# Mutating a nanobody against a DUF7768 domain

An aspartate, negatively charged and able to accept hydrogen bonds, sits beside a stretch of phenylalanine, leucine and methionine on the helices of a DUF7768 domain-containing protein. That protein is our target, and the binder is a nanobody of 116 residues. Every structure and binding effect described here is predicted by computer, and none has been measured in a laboratory.

Target sequence: MKKVYICSPYRPTGQNPEAERKRNVEKAQTACRLAIDAGYLPLAPHLYFTQMLNDDELFERFLGMAYGSLWLDEADEMWVIGTELSDGMKQELEYARKKNIPVTMKKV

Starting nanobody: EVQLVESGGGQVETGGSLRLSCQASGSLSSLLYVAWFRQRPGKEREFVATILMRLNFTTYGSSVKGRFTISRDNAKSTVYLQMNSLKPEDTAVYYCYANRGARESWGQGTQVTVSS

Predicted structure:
């Protein structure tokens, strides 16, 4: 079964951070459902590690990015969700391209 | 187990610069992240800077952000800490730290002394 890394925003940037975070989580969950329906195993570290690590705490955010990068190593493909790339998304995309992981832009 | 050897410490005047090096015994790609910590006189060890080995994602302690830069050279299996605009408060033993997930390694430390 092919594994797909879901590259999408998590951190809010605007004035309504709770609503934006919730929308970001919902978009990531929708992307995971599309992956399941297409026969993929979705890897969404920002949906997983943010349940155990406080993304608002500097070092815990760093750890979340660190563990997520290990899951990216295991991915066969990457789906980039949305058109505005966060700094974290840009670095994940750059890494995927360096590793020759196929990248697809997806709308959800 | 990864062995870490720090170098580049020494004495420097306020406003000066030093570059610390941390050479790992194996490939940096086998590590999850590398960090620098420091222990100031009479204080607990504190976080300074860290870098992910898979991504170029870096994080700095608030007291050093903008003055210190962490970087790496994969070919030399070395992580650097460039320290600019040094202050007497930066006087400390600086430790390199490497993490492989379940295992961690510490260097022996290198002394940095910033004179007024």
């Amino acid at each position: 079964m092919k594994k797909v890394y879901i590259c999408s925003p998590y951190r809010p940037t605007g004035q309504n951070p709770e609503a934006e975070r919730k929308r970001n989580v919902e978009k990531a969950q929708t992307a995971c459902r599309l992956a399941i329906d297409a026969g993929y195993l979705p890897l969404a570290p920002h949906l997983y590690f943010t349940q155990m690590l406080n993304d608002d705490e500097l070092f815990e955010r760093f750890l979340g990015m660190a563990y997520g990068s290990l899951w990216l190593d295991e991915a066969d493909e990457m789906w980039v969700i949305g058109t505005e790339l966060s700094d974290g998304m840009k670095q994940e995309l750059e890494y995927a391209r360096k590793k020759n992981i196929p990248v697809t832009m997806k709308k959800v | 187990e990864v062995q870490l050897v720090e170098s580049g410490g020494g004495q420097v005047e306020t406003g000066g610069s030093l570059r610390l090096s941390c050479q790992a015994s194996g490939s940096l790609s086998s590590l999850l992240y590398v960090a620098w910590f420091r222990q100031r006189p009479g204080k607990e060890r504190e976080f300074v800077a860290t870098i992910l080995m898979r991504l170029n994602f870096t994080t700095y302690g608030s007291s050093v952000k903008g003055r210190f830069t962490i970087s790496r050279d994969n070919a030399k299996s070395t992580v650097y800490l460039q320290m600019n605009s040094l202050k007497p408060e930066d006087t400390a033993v600086y430790y390199c730290y490497a993490n492989r997930g379940a295992r961690e390694s510490w260097g022996q430390g290198t002394q940095v002394t910033v004179s007024s």

Residues are numbered consecutively along each chain, without an antibody numbering scheme. At the outset, the binder's CDR2 loop supplies most of the interface, reaching from the target's Phe62 to its Asp73 and Tyr95. Each variant is built from, and compared with, the best design so far, called the parent sequence.

## Leu52Arg

The binder's Leu52, in CDR2, rests against the target's Phe62, Met65 and Ala66. Leu52Arg is predicted to impair binding severely.

The arginine keeps only Met65, and the nanobody shifts, weakening its hold around the target's Ser69 and Tyr95. A long, charged side chain seems a poor match for this nonpolar patch.

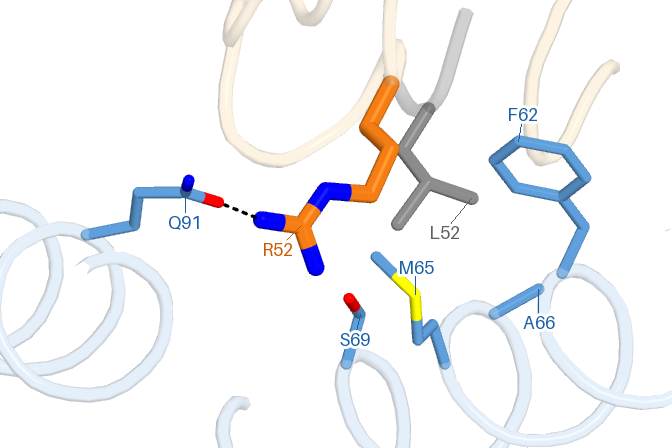
Leu52Arg near the target's Phe62, Met65 and Ala66, with the old side chain gray, the new one orange and target residues blue. These views use one predicted model apiece and draw its polar contacts as dashes; the text follows the consensus of the predictions, so the two can differ.

## Arg54Trp

Arg54, also in the binder's CDR2, forms a salt bridge with the target's Asp73 and touches Ser69 and Tyr95. Of the parent sequence and the Arg54Trp variant, the better predicted binder is the variant.

Tryptophan lies against the target's Leu70 and hydrogen bonds to Asp73, so its ring may offer nonpolar surface while still giving the aspartate a partner. The pose also moves, bringing the binder's framework Phe37 onto the target's Leu58 and Phe59, which could contribute. Trp54 is carried forward.

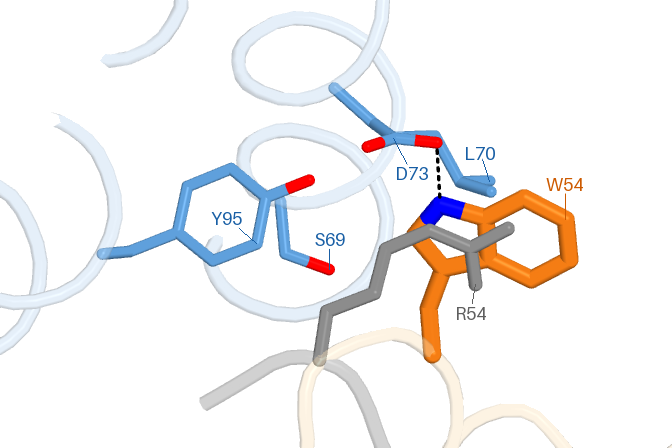
Arg54Trp with the target's Ser69, Leu70, Asp73 and Tyr95.

## Leu55Gln

In the new pose, the binder's Leu55 in CDR2 contacts the target's Ser69, Leu72, Asp73 and Tyr95. We make one change, Leu55Gln, and the predicted outcome is a steep decline.

The variant has no reliable modelled placement, leaving no new contacts to inspect. With this particular loop sequence, glutamine apparently cannot make up for the leucine's packing.

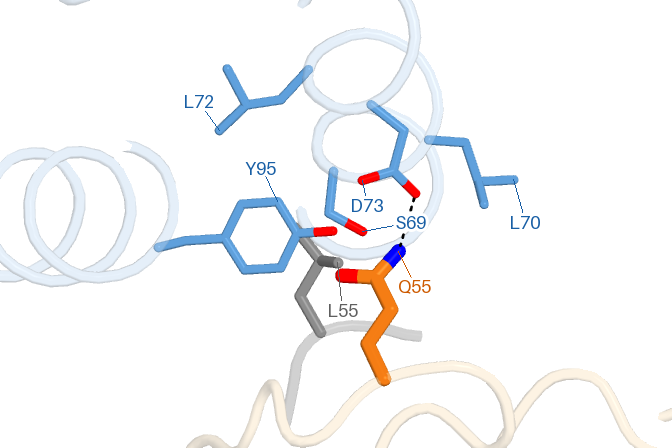
Leu55Gln with the target's Ser69, Leu70, Leu72, Asp73 and Tyr95.

## Leu32Ile

The binder's Leu32, in CDR1, leans on the target's Leu63 and Tyr67. Compared with the parent sequence, Leu32Ile produces much looser predicted binding.

No dependable pose emerges. Isoleucine is as large and greasy as leucine but branches closer to the backbone, which suggests that shape matters here.

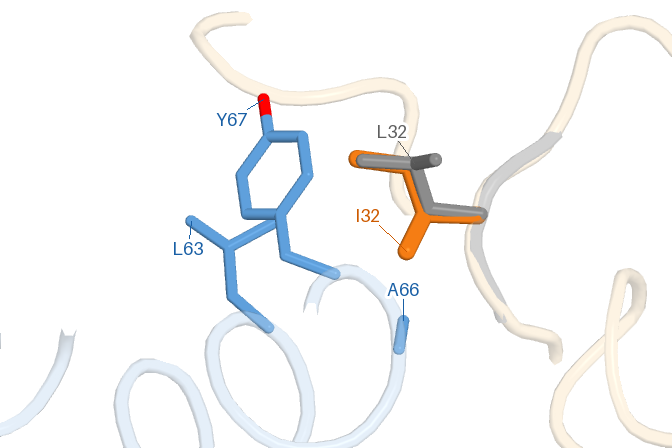
Leu32Ile overlaid on the parent's pose, near the target's Leu63, Ala66 and Tyr67.

## Phe57Leu

The ring of the binder's Phe57, in CDR2, sits among the target's Leu72, Gln91, Glu92 and Tyr95. Phe57Leu is expected to weaken binding a great deal.

The modelled complex becomes uncertain. Leucine remains hydrophobic, but may be too small to span the residues that a flat aromatic ring covers.

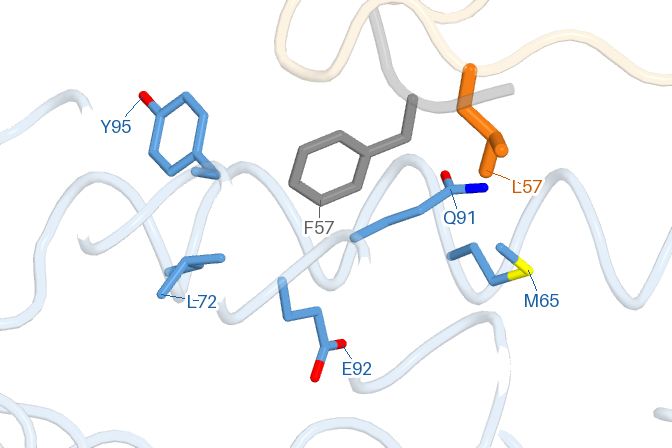
Phe57Leu with the target's Met65, Leu72, Gln91, Glu92 and Tyr95.

## Leu32Thr

This mutation again replaces the CDR1 leucine that touches the target's Leu63 and Tyr67. Between the parent sequence and Leu32Thr, the parent is expected to be the better binder by far.

The variant cannot be placed with confidence. Threonine shares isoleucine's early branch and is also smaller and more polar, so both results fit a preference for leucine's shape.

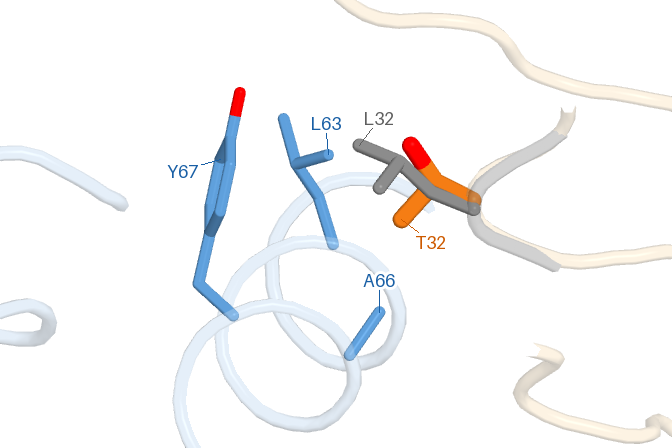
Leu32Thr overlaid on the parent's pose, near the target's Leu63, Ala66 and Tyr67.

## Tyr33Gly/Leu52Pro/Phe57Ile/Thr59Val

The binder's Tyr33, in CDR1, touches the target's Phe62 and Leu63 and hydrogen bonds to the backbone of its Phe59. In CDR2, Leu52 meets Met65 and Ala66, Phe57 lies by Tyr95, and Thr59 meets Phe62. With Tyr33Gly/Leu52Pro/Phe57Ile/Thr59Val, the computed outcome is a large decline.

No convincing arrangement is found. Two aromatic rings disappear and proline restricts the loop's backbone, all plausible costs, but we cannot assign the loss to one mutation.

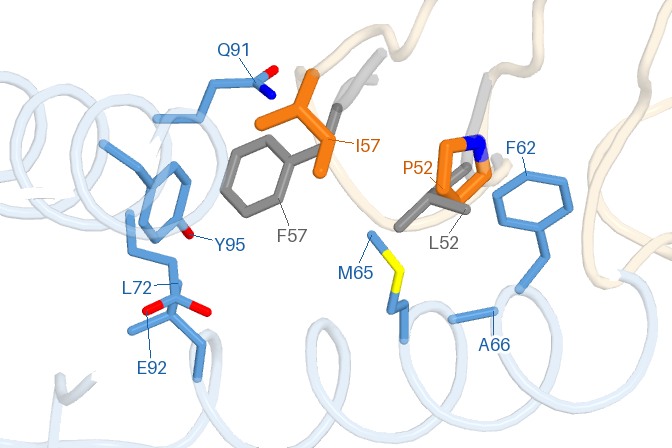
Phe57Ile and Leu52Pro overlaid on the parent's pose, near the target's Phe62, Met65, Ala66 and Tyr95.

## Leu52Phe

The binder's Leu52 lies against the target's Met65 and Ala66. Leu52Phe, set against the parent sequence, gives far looser predicted binding.

Its position on the target is unresolved. Phenylalanine keeps the nonpolar character, so the difficulty may be bulk within this loop.

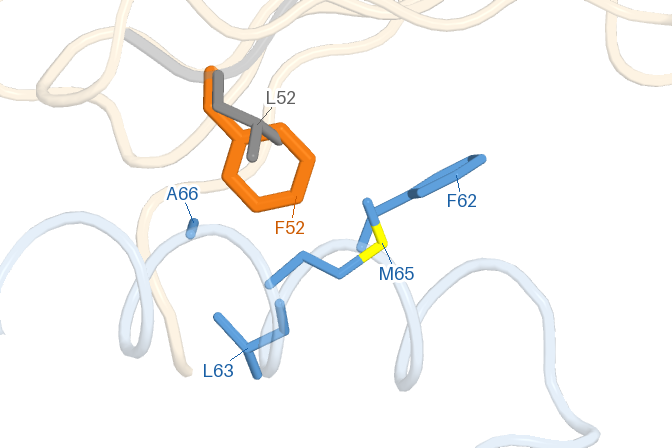
Leu52Phe overlaid on the parent's pose, near the target's Phe62, Leu63, Met65 and Ala66.

## Tyr33Phe

The binder's Tyr33 hydrogen bonds to the backbone of the target's Phe59 while touching Phe62 and Leu63. Tyr33Phe, which removes only the hydroxyl group, is predicted to improve binding.

The hydrogen bond goes, and both packing contacts stay. Burying a hydroxyl means stripping away its water, and in these greasy surroundings the bond may not have repaid that cost. Phe33 joins Trp54 in the parent sequence.

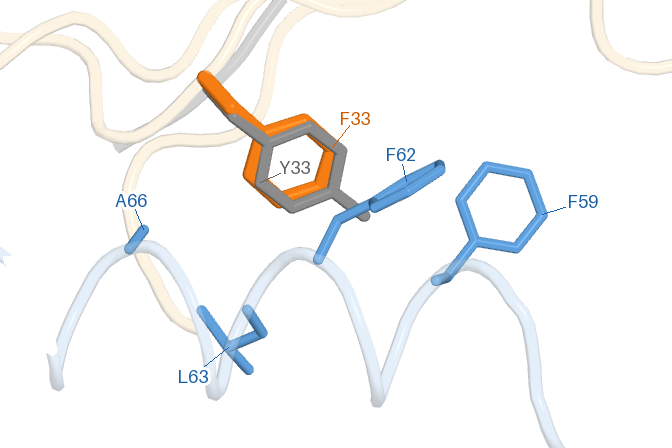
Tyr33Phe with the target's Phe59, Phe62, Leu63 and Ala66.

## Leu52Phe/Trp54Phe/Phe57Ala/Tyr97Phe

In the binder's CDR2, Leu52 touches the target's Met65 and Ala66, Trp54 meets Leu70 and Asp73, and Phe57 covers Leu72, Gln91, Glu92 and Tyr95. Tyr97, in CDR3, rests on the target's Phe59. Of the parent sequence and this four-mutation variant, the parent is the better predicted binder.

Phe52 adds a contact with the target's Phe62, and Phe97 keeps Phe59. However, Phe54 cannot hydrogen bond to Asp73, and Ala57 reaches only Gln91. Those losses may outweigh the gains. The decline is milder than for Leu52Phe alone in the earlier parent, so that ring's cost appears to depend on its neighbors.

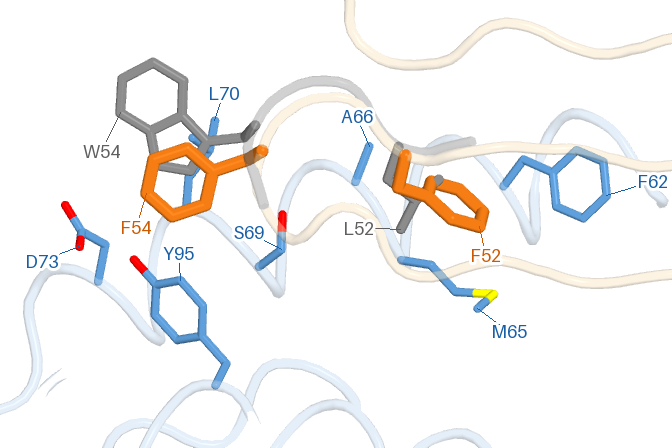
Trp54Phe and Leu52Phe with the target's Phe62, Met65, Ala66, Leu70 and Asp73.

## Leu32Ile/Thr50Phe/Thr58Ile/Tyr97Leu

The binder's Leu32 now touches the target's Tyr67, and Tyr97 touches Phe59. In CDR2, Thr50 meets Phe62, while Thr58 makes a backbone hydrogen bond with Gln91. When all four are mutated, the predicted result is a sharp decline.

Ile32 and Leu97 keep their partners, and Phe50 spreads onto the target's Met65 and Ala66. The pose shifts, Ile58 loses steady contact, and the binder's Leu52 leaves Met65. Crowding by the new ring is one possibility, though Leu32Ile was already costly alone.

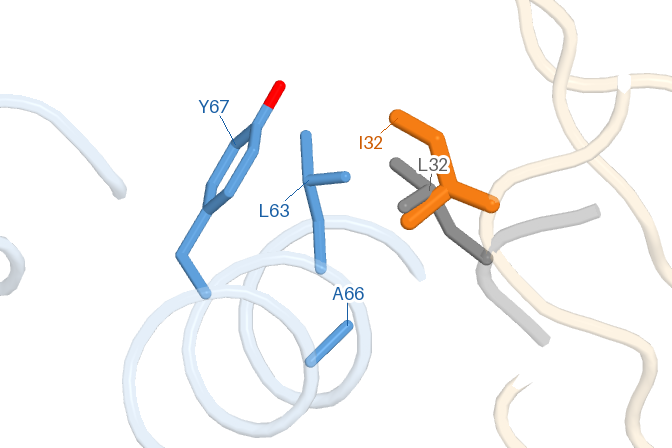
Leu32Ile with the target's Leu63, Ala66 and Tyr67.

## Leu31Phe/Phe33Tyr/Trp54Arg/Leu55Ile

The binder's Leu31, in CDR1, has no lasting target contact, while Phe33 touches the target's Phe62 and Leu63. Trp54 meets Leu70 and Asp73, and Leu55 meets Ser69, Leu72, Asp73 and Tyr95. Relative to the parent sequence, these four mutations produce much looser computed binding.

Phe31 finds no steady partner, and Tyr33 loses Leu63. Arg54 restores the salt bridge, but the pose moves and Ile55 trades Leu72 and Asp73 for Gln91 and Glu92. Reversing two earlier gains may explain part of the loss.

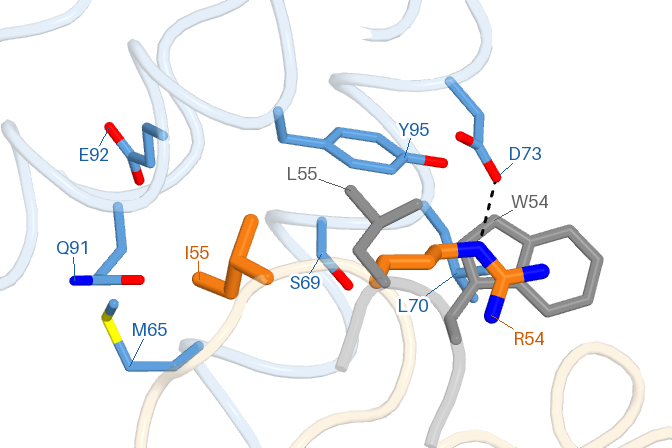
Leu55Ile and Trp54Arg with the target's Ser69, Leu70, Asp73, Gln91, Glu92 and Tyr95.

## Phe33Tyr/Trp54Arg/Leu55Asn/Asn56Gly

Here the binder's Phe33, on the target's Phe62 and Leu63, changes along with three CDR2 residues. Trp54 and Leu55 both contact Asp73, and Asn56 only grazes Gln91. The combination is predicted to impair binding greatly.

Asn55 hydrogen bonds to the target's Ser69, Asp73 and Tyr95, but Arg54 touches only Leu70 and forms no salt bridge. Tyr33 loses Phe62, Gly56 has no steady contact, and packing loosens at the binder's Leu32 and Phe57. The new hydrogen bonds seem insufficient to cover these losses.

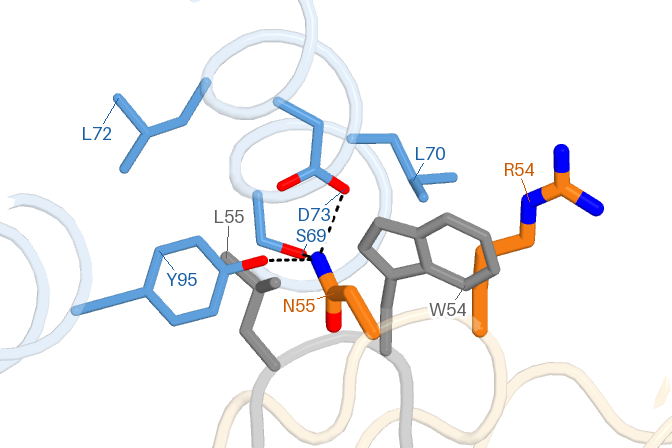
Leu55Asn and Trp54Arg with the target's Ser69, Leu70, Leu72, Asp73 and Tyr95.

## Asn99Lys

The binder's Asn99, in CDR3, just brushes the target's Leu63. Of the parent sequence and Asn99Lys, the parent is predicted to bind better.

Lysine settles against Leu63, while the binder's Phe33 loses that residue and its Thr59 loses Phe62. The longer, charged side chain may be displacing a more suitable nonpolar partner.

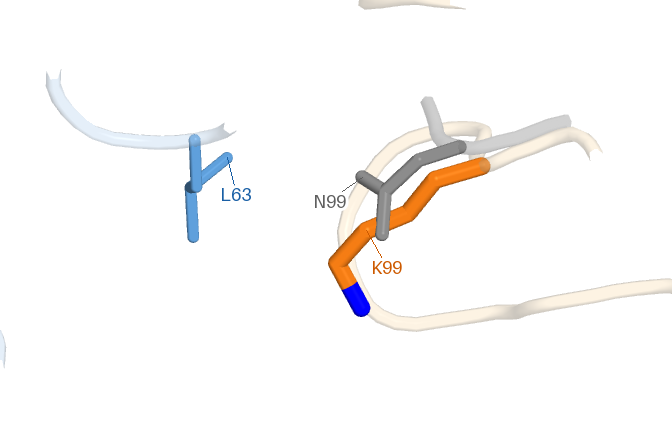
Asn99Lys beside the target's Leu63.

## Tyr97Met

The binder's Tyr97 lays its ring against the target's Phe59. We change it to methionine, and the modelled outcome is a decline.

Met97 still touches Phe59, now joined by the binder's Glu104, while the binder's Thr59 loses Phe62. A flexible chain may cover Phe59 less well than a ring, though the contacts do not settle the matter.

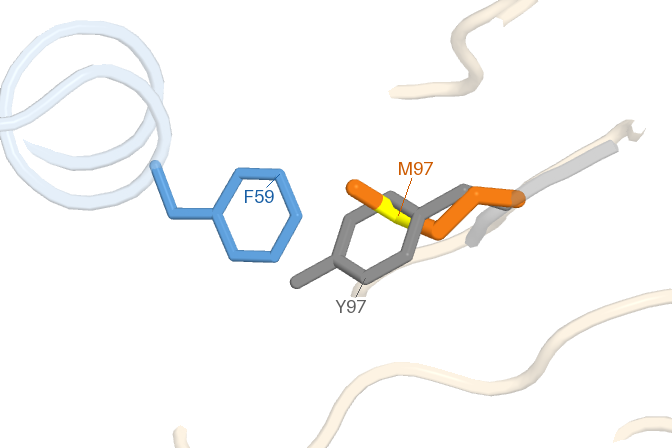
Tyr97Met beside the target's Phe59.

## Phe33Trp

The binder's Phe33 contacts the target's Phe62 and Leu63. Compared with the parent sequence, Phe33Trp produces roughly equivalent predicted binding.

Tryptophan keeps Phe62 and exchanges Leu63 for Phe59, apparently an even trade between nonpolar partners. The parent retains Phe33.

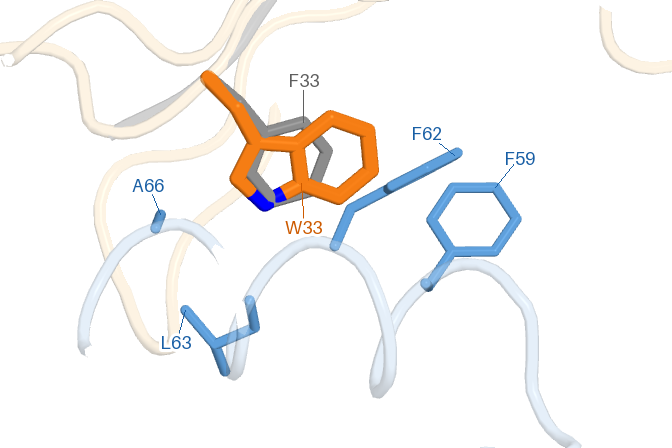
Phe33Trp with the target's Phe59, Phe62, Leu63 and Ala66.

## Trp54Arg/Leu55Gln/Asn56Gly/Arg103Ser

The binder's Trp54 meets the target's Leu70 and Asp73, Leu55 meets Ser69, Leu72, Asp73 and Tyr95, and Asn56 skims Gln91. Arg103, in CDR3, has no stable target contact. Together, these four mutations are expected to improve binding.

Arg54 keeps Leu70 and forms a salt bridge with Asp73. Gln55 hydrogen bonds to Asp73 and to both the backbone and side chain of Ser69, while still lying against Tyr95. Gly56 stays marginal, and Ser103 makes no steady contact.

Leu55Gln alone was strongly unfavorable, so its effect depends on context. Arginine beside it, or glycine's backbone freedom, may let this polar network form, but no single mutation can take the credit. All four are kept.

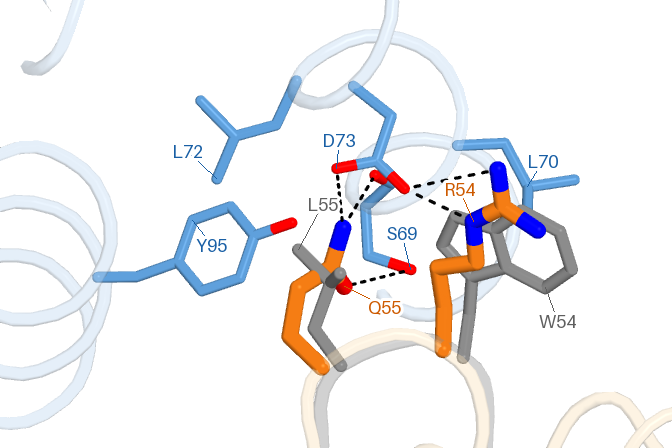
Leu55Gln and Trp54Arg with the target's Ser69, Leu70, Leu72, Asp73 and Tyr95.

## The resulting design

This last variant is the best overall, with a confidently modelled interface and far better predicted binding than the start. It carries Tyr33Phe/Leu55Gln/Asn56Gly/Arg103Ser, with position 54 back at arginine.

Final nanobody: EVQLVESGGGQVETGGSLRLSCQASGSLSSLLFVAWFRQRPGKEREFVATILMRQGFTTYGSSVKGRFTISRDNAKSTVYLQMNSLKPEDTAVYYCYANRGASESWGQGTQVTVSS

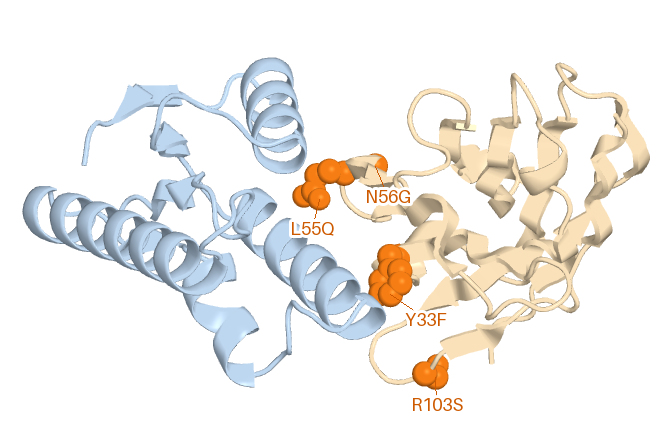
The final complex, with the target pale blue, the binder pale orange and side chains that differ from the start as orange spheres.

## What this target wants

The predictions favor aromatic cover for the target's Leu58, Phe59, Phe62 and Leu63. The binder supplies it through Phe33, Tyr97 and the framework residues Phe37, Phe47 and Trp106, although those framework positions were never varied. Position 33 accepts phenylalanine or tryptophan, and does less well with tyrosine.

They also favor leucine at binder position 32, against Tyr67, and at 52, against Met65 and Ala66. Phenylalanine suits position 57, among Leu72, Gln91, Glu92 and Tyr95.

Around the target's Ser69 and Asp73, the preferred arrangement pairs the binder's Arg54 with Gln55, in a design that also has Gly56 and Ser103. The target's Gln91 makes a backbone hydrogen bond with the binder's Thr58, and its Asp87 forms a salt bridge with the binder's Lys65.

The predictions argue against early branching at binder position 32, charge or extra bulk at 52, a smaller side chain at 57, methionine at 97 and lysine at 99. They also discourage placing glutamine at 55 without its accompanying mutations.